Side-chain changes in a minibinder against an Accumulibacter NusG-like domain

A binder at this site has to cover aromatic and aliphatic side chains spread over strands, loops and a helix, while also accommodating the exposed backbone groups and charged residues among them. The target is the NusG-like N-terminal domain-containing protein from Candidatus Accumulibacter, and the design is a 66-residue minibinder that faces it with two helices joined by a short loop.

Target sequence: MSLTASTASPWYVCLCKPRRESFAVRKLEEQGYDVFLPLLTQWEKTRDGWKQQQQVMFPRYCFLRCGRPGQSIAPIRSTPGISGLVRFGNVPATLDEAVLEALRSLTEQQARAVAGRDCPFRAGDTVDIASGPLKGMSGIVSAVAAERVTVMLSLLGREKPVALPAAHLTLA

Starting binder sequence: GIAELEKEYKALKKRLSELESEFMEASGDYKTQLEILLQIRRVSKKLTAMPEKFEKARKEEARAAQ

Backbone model:
Amino acid sequence: MSLTASTASPWYVCLCKPRRESFAVRKLEEQGYDVFLPLLTQWEKTRDGWKQQQQVMFPRYCFLRCGRPGQSIAPIRSTPGISGLVRFGNVPATLDEAVLEALRSLTEQQARAVAGRDCPFRAGDTVDIASGPLKGMSGIVSAVAAERVTVMLSLLGREKPVALPAAHLTLA
Amino acid sequence: GIAELEKEYKALKKRLSELESEFMEASGDYKTQLEILLQIRRVSKKLTAMPEKFEKARKEEARAAQ
Repeated sequence: MSLTASTASPWYVCLCKPRRESFAVRKLEEQGYDVFLPLLTQWEKTRDGWKQQQQVMFPRYCFLRCGRPGQSIAPIRSTPGISGLVRFGNVPATLDEAVLEALRSLTEQQARAVAGRDCPFRAGDTVDIASGPLKGMSGIVSAVAAERVTVMLSLLGREKPVALPAAHLTLA
Repeated sequence: GIAELEKEYKALKKRLSELESEFMEASGDYKTQLEILLQIRRVSKKLTAMPEKFEKARKEEARAAQ
């Protein structure tokens, strides 16, 4: 039995004020709603290398359901950070459970796939060297280990594997 | 410039409203709802980027006016 309750509330589509999604989620959870805010992990290059950042998958949107039997959806529109529910006339939009589960699985899989990684590079990627004594050269990644990336470079007419800091590389 | 960005903003807002209506009509159709949400994601990302585009365009117009 993968479902926790057979009489669970439908999932509603909630409009958040721009860039206030995480705040709004917290305020909705304080009222007892079950809230789902899908996040994607994105790579961002910084001065110190690469880091993972989470970004809201659907800016301005989150999904919620009542967390207890009989809970009203009326207070949602007055919750800080919320603009209201998506609705047609007086009928709120609902999200099919299968869609919510697909989104949850996708975001969990993506997070798991990048967990523990220090850079976005994979074997076979074409990269440019943006820093260091080999700046200006390009090559194909052959291996990735922690913060070091082995790139196949053509030097003096021969291909040679060279390990470089990931912070010195960009995708071509 | 600014006038073109205002047109783009209004078009994106209109498109988002249309997608929300289509989402309502797709209730009960799992695959269609997911497809519409992916379009909503695309439009919503563009809308979230618009304030920065306006600020950049205003600075460029201010420099050109000097």

All structures and outcomes here come from computation, and none has been measured in an assay. Each step applies one or more mutations to the running best, which is initially the starting design.

Step 1 combines G28K and Q33F, and the variant is predicted to bind far less avidly than the running best. Before the change, binder Gly28 in the loop makes a backbone hydrogen bond to target Asp96, and binder Gln33 in the second helix bonds to the backbone of target Thr94 and Asp96. The variant cannot be placed reliably. Phenylalanine lacks glutamine's polar amide and lysine may strain the loop, but their effects cannot be separated.

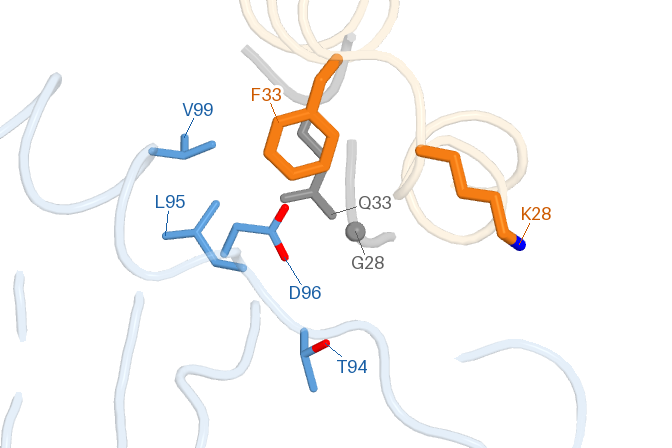
Q33F and G28K laid onto the earlier pose near target Thr94 and Asp96, with old side chains gray, new ones orange and target residues blue. These views use one predicted model apiece and draw its polar contacts as dashes; the text counts only contacts that most of the models share.

In step 2, introducing S27T and Y30I is expected to raise binding. Binder position 27 only grazes the target with either residue. Binder Tyr30 rests against target Ala98 and Val99, and isoleucine keeps both while adding Asp96. Elsewhere, binder Lys13 is no longer near the like charge of target Arg60, and binder Gln33 loses its bond to the Asp96 backbone. A smaller residue may fit position 30 better, though neither mutation is isolated. Both carry forward.

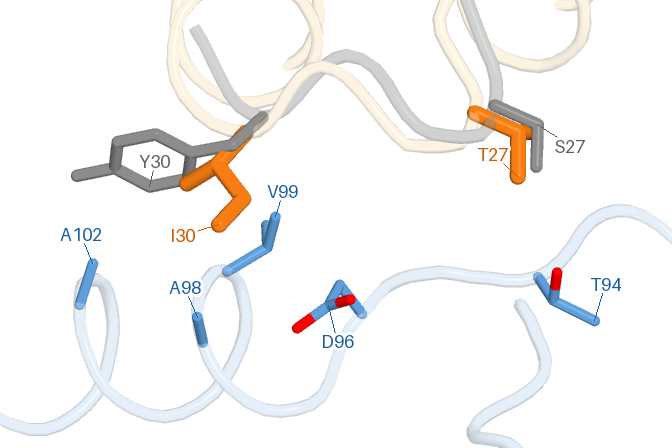
Y30I and S27T beside target Thr94, Asp96, Ala98 and Val99.

Step 3 is R41K, with predicted affinity greatly diminished versus the running best. Binder Arg41, in the second helix, hydrogen bonds to the backbone of target Met57 and lies against Met57 and Phe58. With lysine, no dependable complex emerges. Since the positive charge is retained, the loss probably reflects arginine's longer reach and its flat, hydrogen-bonding guanidinium group.

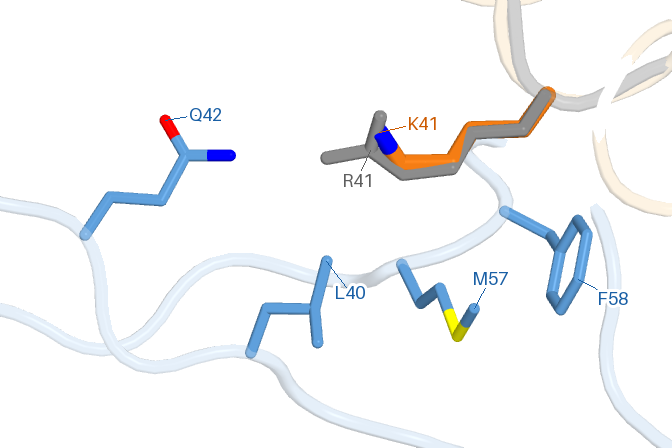
R41K with target Leu40, Gln42, Met57 and Phe58.

For step 4, consider E20K with R41K, a pair that greatly worsens modelled binding. Binder Glu20, in the first helix, hydrogen bonds to target Tyr61 and touches target Val86. Lysine there reverses the charge and cannot accept a hydrogen bond. The variant's position is uncertain, but R41K is already damaging alone, so this says little about position 20.

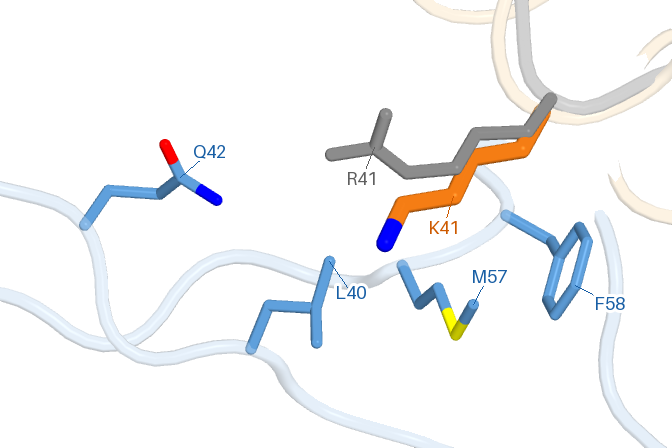
R41K laid onto the earlier pose, next to target Met57 and Phe58.

For the F23D and K45R variant of step 5, predicted binding deteriorates. Binder Phe23 covers target Val13, Ala93 and Leu95, while binder Lys45 leans on target Pro59. The new contacts cannot be read with confidence. Putting a carboxylate on a nonpolar patch seems the likelier cost, although the mutations are only seen together here.

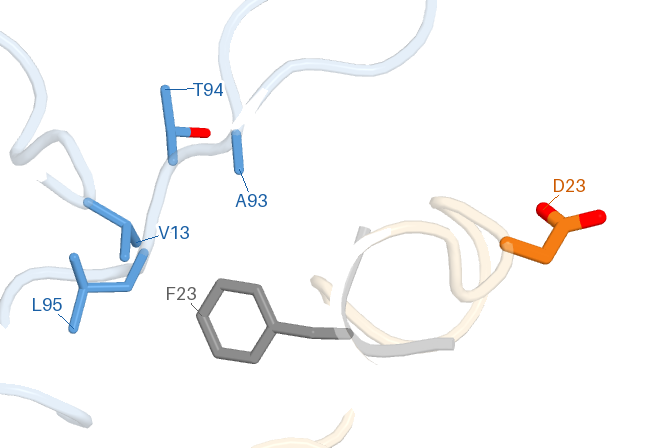
F23D superimposed on the earlier pose, among target Val13, Ala93, Thr94 and Leu95.

With S44L in step 6, affinity is expected to decrease sharply. Binder Ser44, in the second helix, hydrogen bonds to the backbone of target Pro59, and the leucine variant finds no convincing placement. Leucine removes the hydroxyl and adds bulk where the helix probably passes too close to the target loop to admit it.

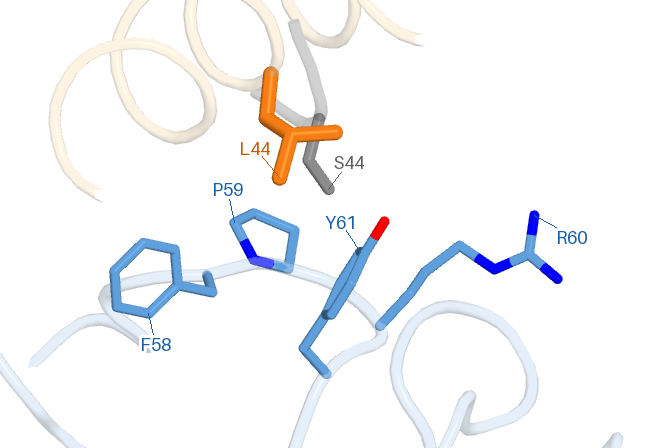
S44L against target Phe58, Pro59, Arg60 and Tyr61.

The S21K variant of step 7 is predicted to bind far more avidly than the running best. Binder Ser21, in the first helix, hardly reaches target Phe88, whereas lysine lies against it, as its long hydrocarbon stem allows. Meanwhile, binder Lys13 returns to the vicinity of target Arg60, and binder Phe23 loses contact with target Ala93. The added packing may help, as may lysine's stronger preference for a helix. S21K carries forward.

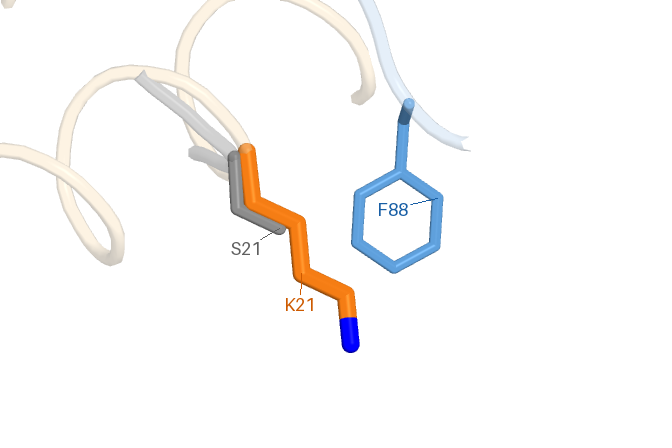
S21K beside target Phe88.

In step 8, introducing I30F and L37W is expected to lower binding severely. Binder Ile30 contacts target Asp96, Ala98 and Val99, and binder Leu37 sits against target Phe58. No trustworthy arrangement is found for the variant. Both replacements are hydrophobic but larger, which suggests crowding at one or both sites.

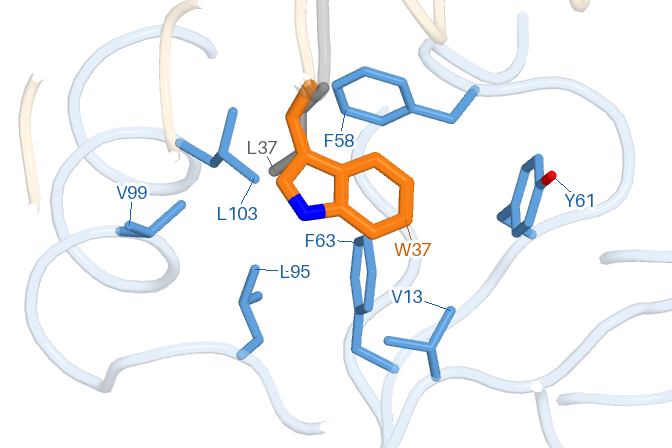
L37W among target Phe58, Tyr61, Phe63, Leu95 and Leu103.

Step 9 pairs R41Q with T48E, and computed affinity is much diminished. Glutamine is shorter than binder Arg41 and may not reach the target's Met57 backbone. Binder Thr48 has a backbone hydrogen bond with target Arg19, so glutamate might seem a good partner, but the complex is too uncertain to show any pairing. Whatever T48E contributes, it does not rescue this variant.

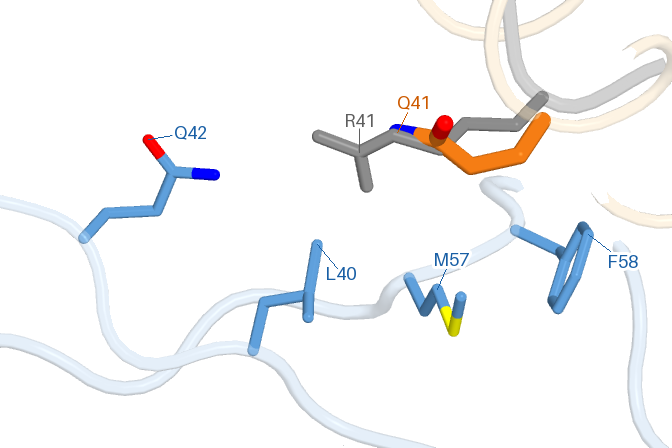
R41Q near target Leu40, Gln42, Met57 and Phe58.

For step 10, consider I30V, which leaves modelled binding about where it was. Valine at binder position 30 touches target Asp96, Ala98 and Val99 just as isoleucine does, so the extra carbon appears dispensable. The running best keeps Ile30.

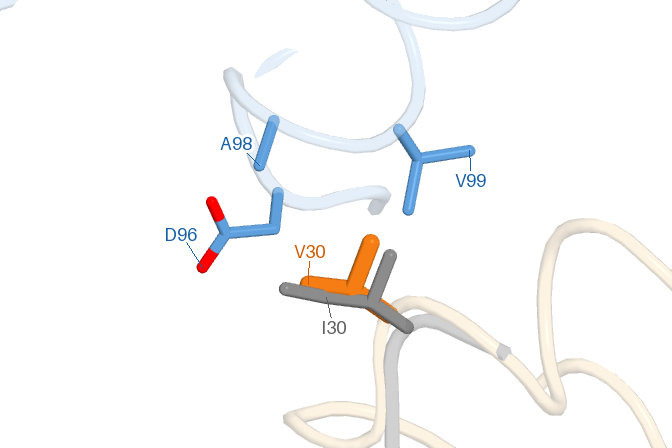
I30V with target Asp96, Ala98 and Val99.

For the F23Y and I40L variant of step 11, predicted binding deteriorates greatly. Binder Phe23 contacts target Val13 and Leu95, and binder Ile40 contacts target Tyr61. Both mutations look conservative, yet the variant has no well-defined binding position. A buried hydroxyl at position 23, altered branching at position 40, or both could spoil a close fit.

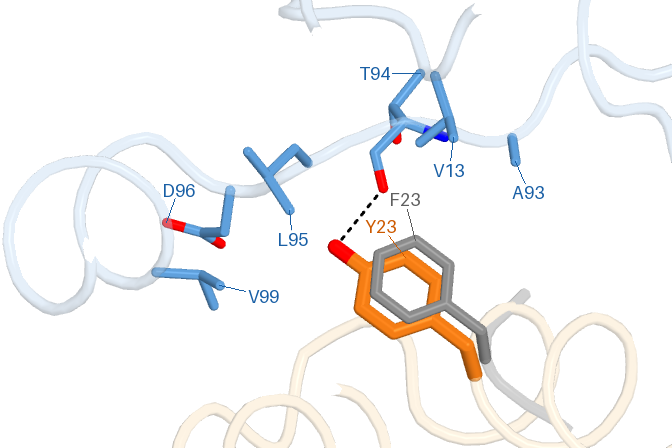
F23Y among target Val13, Ala93, Thr94 and Leu95.

With S44I in step 12, affinity is expected to fall steeply. Isoleucine has no hydroxyl to offer the target's Pro59 backbone, and the variant cannot be seated with confidence. Leucine and isoleucine fare alike at this binder position despite their different branching, which suggests that there is little room.

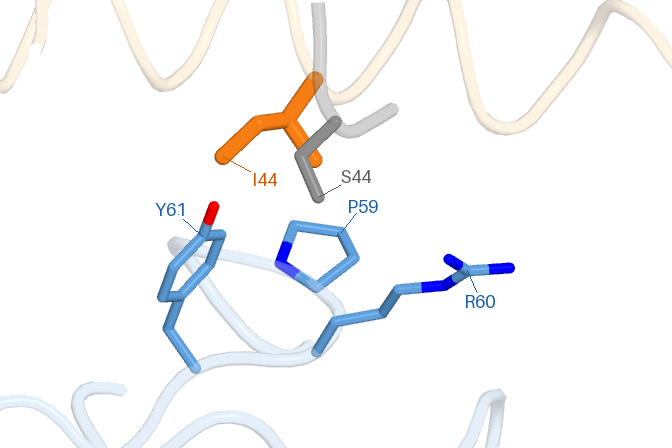
S44I next to target Pro59, Arg60 and Tyr61.

The G28Y and R41F variant of step 13 is predicted to bind much less avidly than the running best. Binder Gly28 has no stable target contact at this stage, while binder Arg41 still engages target Met57 and Phe58. The variant yields no reliable structure of the complex. Phenylalanine cannot reproduce arginine's hydrogen bond, and tyrosine may also disturb the shape of the binder loop.

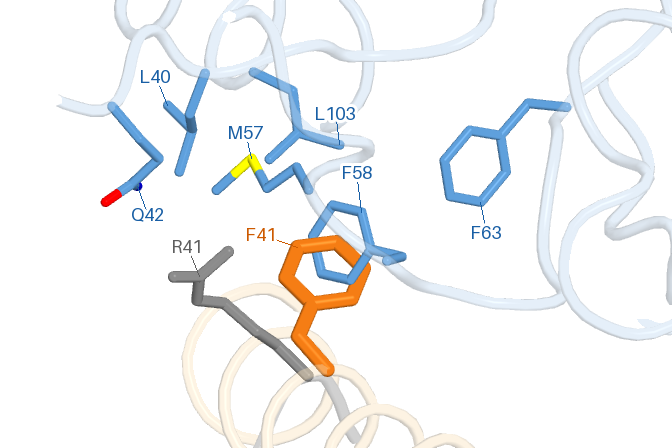
R41F laid onto the earlier pose near target Met57, Phe58 and Phe63.

In step 14, introducing I30S and P51W is expected to raise binding. Binder Ser30 trades isoleucine's packing for a hydrogen bond to target Asp96. Binder Trp51 reaches target Pro18, where proline had no lasting contact, and removing proline may also steady the second helix. Binder Phe23 regains target Ala93 and Thr94, and binder Gly28 again bonds to Asp96. Binder Lys13 moves clear of target Arg60, while binder Leu34 loses target Ala102 and Leu103. Either mutation could account for the gain, and both carry forward.

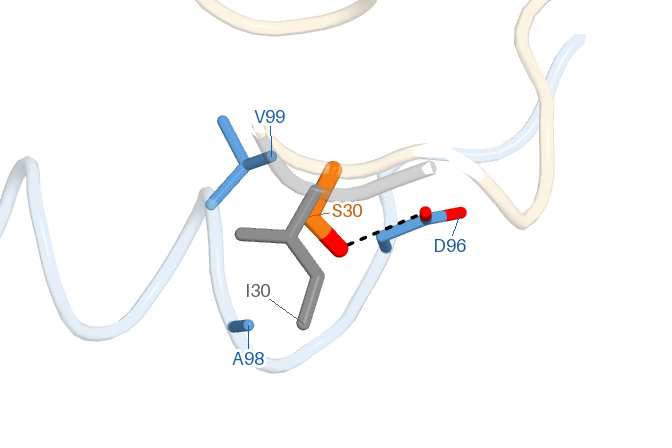
I30S beside target Asp96, Ala98 and Val99.

Step 15 is Q33Y, with predicted affinity far below that of the running best. Binder Gln33 now hydrogen bonds to the backbone of target Thr94 and Asp96 and nestles against Leu95 and Asp96. Tyrosine leaves the placement unresolved. Together with step 1, this suggests that an aromatic ring, even one bearing a hydroxyl, cannot replace the slender amide.

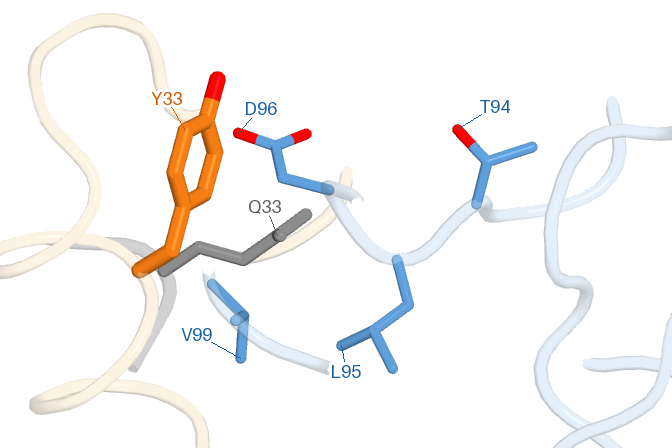
Q33Y superimposed on the earlier pose, with target Thr94, Leu95, Asp96 and Val99.

For step 16, consider K21V, which leaves modelled binding essentially alone. Binder Lys21 rests on target Phe88, while valine makes no persistent contact. That packing is therefore unlikely to explain the large gain in step 7, and the contacts do not reveal why both residues seem preferable to serine. Lys21 stays.

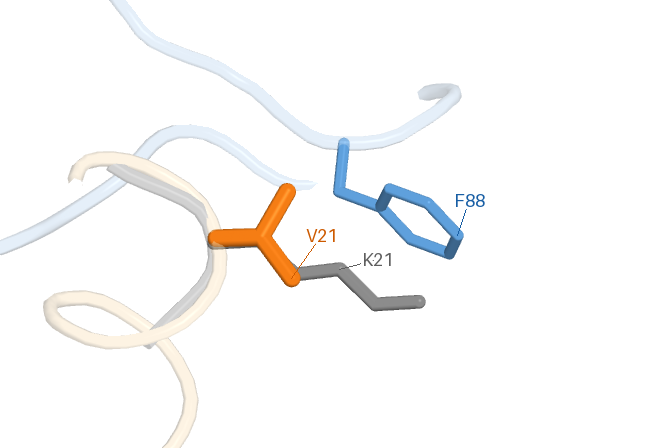
K21V near target Phe88.

For the L16M and L34S variant of step 17, predicted binding persists about unchanged. Binder Met16 lies against target Tyr61 as leucine did, whereas binder Ser34 only brushes target Val99, which Leu34 packed against. Binder Asp29 gains a backbone hydrogen bond to target Asp96, binder Leu37 loses target Phe63, and binder Ser44 loses its bond to target Pro59. Tolerating that last loss hints that small size matters more than the bond at position 44. Neither mutation is kept.

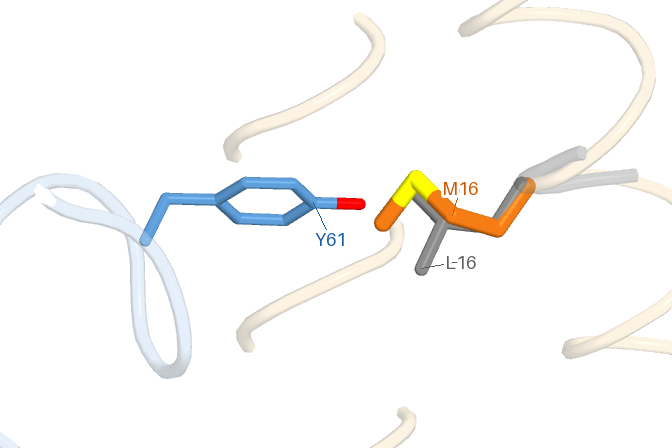
L16M against target Tyr61.

With R41K and K45R in step 18, affinity is expected to decrease. Binder Lys41 still touches target Met57 and Phe58 but lacks arginine's backbone hydrogen bond. Binder Arg45 keeps the contact with target Pro59 and adds hydrogen bonds to target Gln55 and the Val56 backbone. Binder Leu37 gains target Leu103, and binder Ser44 loses its Pro59 bond. The drop is milder than in step 3, perhaps because Arg45 partly compensates, although the surrounding design also differs. Neither mutation is kept.

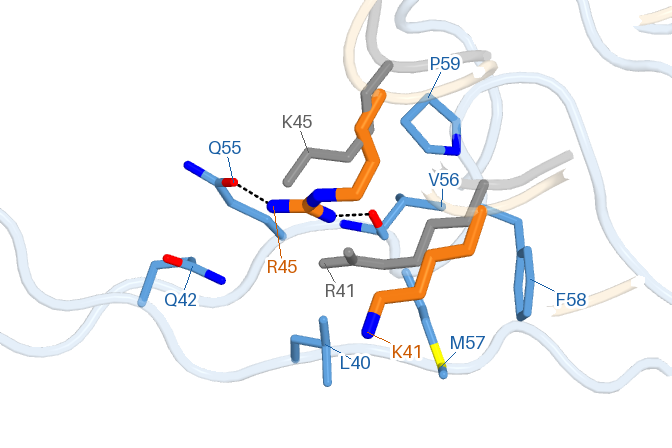
K45R and R41K with target Gln55, Val56, Met57, Phe58 and Pro59.

The best design overall is the variant from step 14, which differs from the start by S21K, S27T, Y30S and P51W. It is predicted to bind far better than the starting design, and its interface is modelled with confidence.

Final binder sequence: GIAELEKEYKALKKRLSELEKEFMEATGDSKTQLEILLQIRRVSKKLTAMWEKFEKARKEEARAAQ

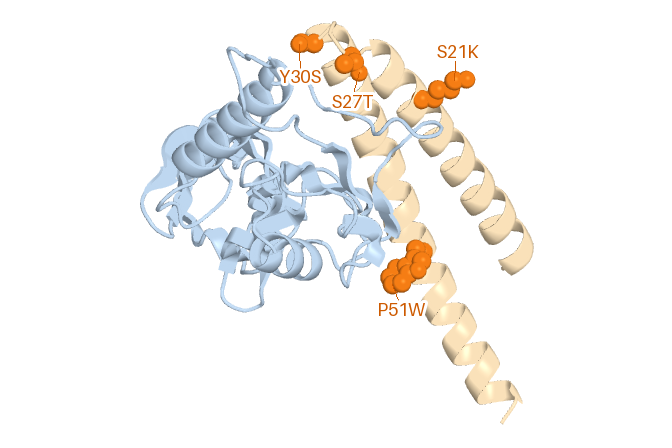
The whole final complex, with the target pale blue, the binder pale orange and side chains that differ from the start as orange spheres.

The predictions favor a binder that hydrogen bonds to the target's exposed backbone on either side of a closely fitted hydrophobic center. The clearest preferences are in the binder's second helix: arginine at 41 for the backbone of target Met57, glutamine at 33 for that of target Thr94 and Asp96, and a small residue, serine, at 44 beside target Pro59. In the center, binder Phe23, Leu37 and Ile40 cover target Val13, Leu95, Phe58, Phe63 and Tyr61, although the evidence for keeping them comes only from paired mutations. Binder Glu20 bonds to target Tyr61 and binder Met24 covers the loop around target Phe88, but neither is tested alone.

The edges allow more choice. The favored binder has lysine or valine at 21, and serine at 30 together with tryptophan at 51, and it tolerates the paired change at 16 and 34. The predictions argue against replacing Arg41, even with lysine, against aromatic rings at 33, and against bulky aliphatic residues at 44. More tentatively, they also disfavor adding charge, polarity or bulk to the hydrophobic center.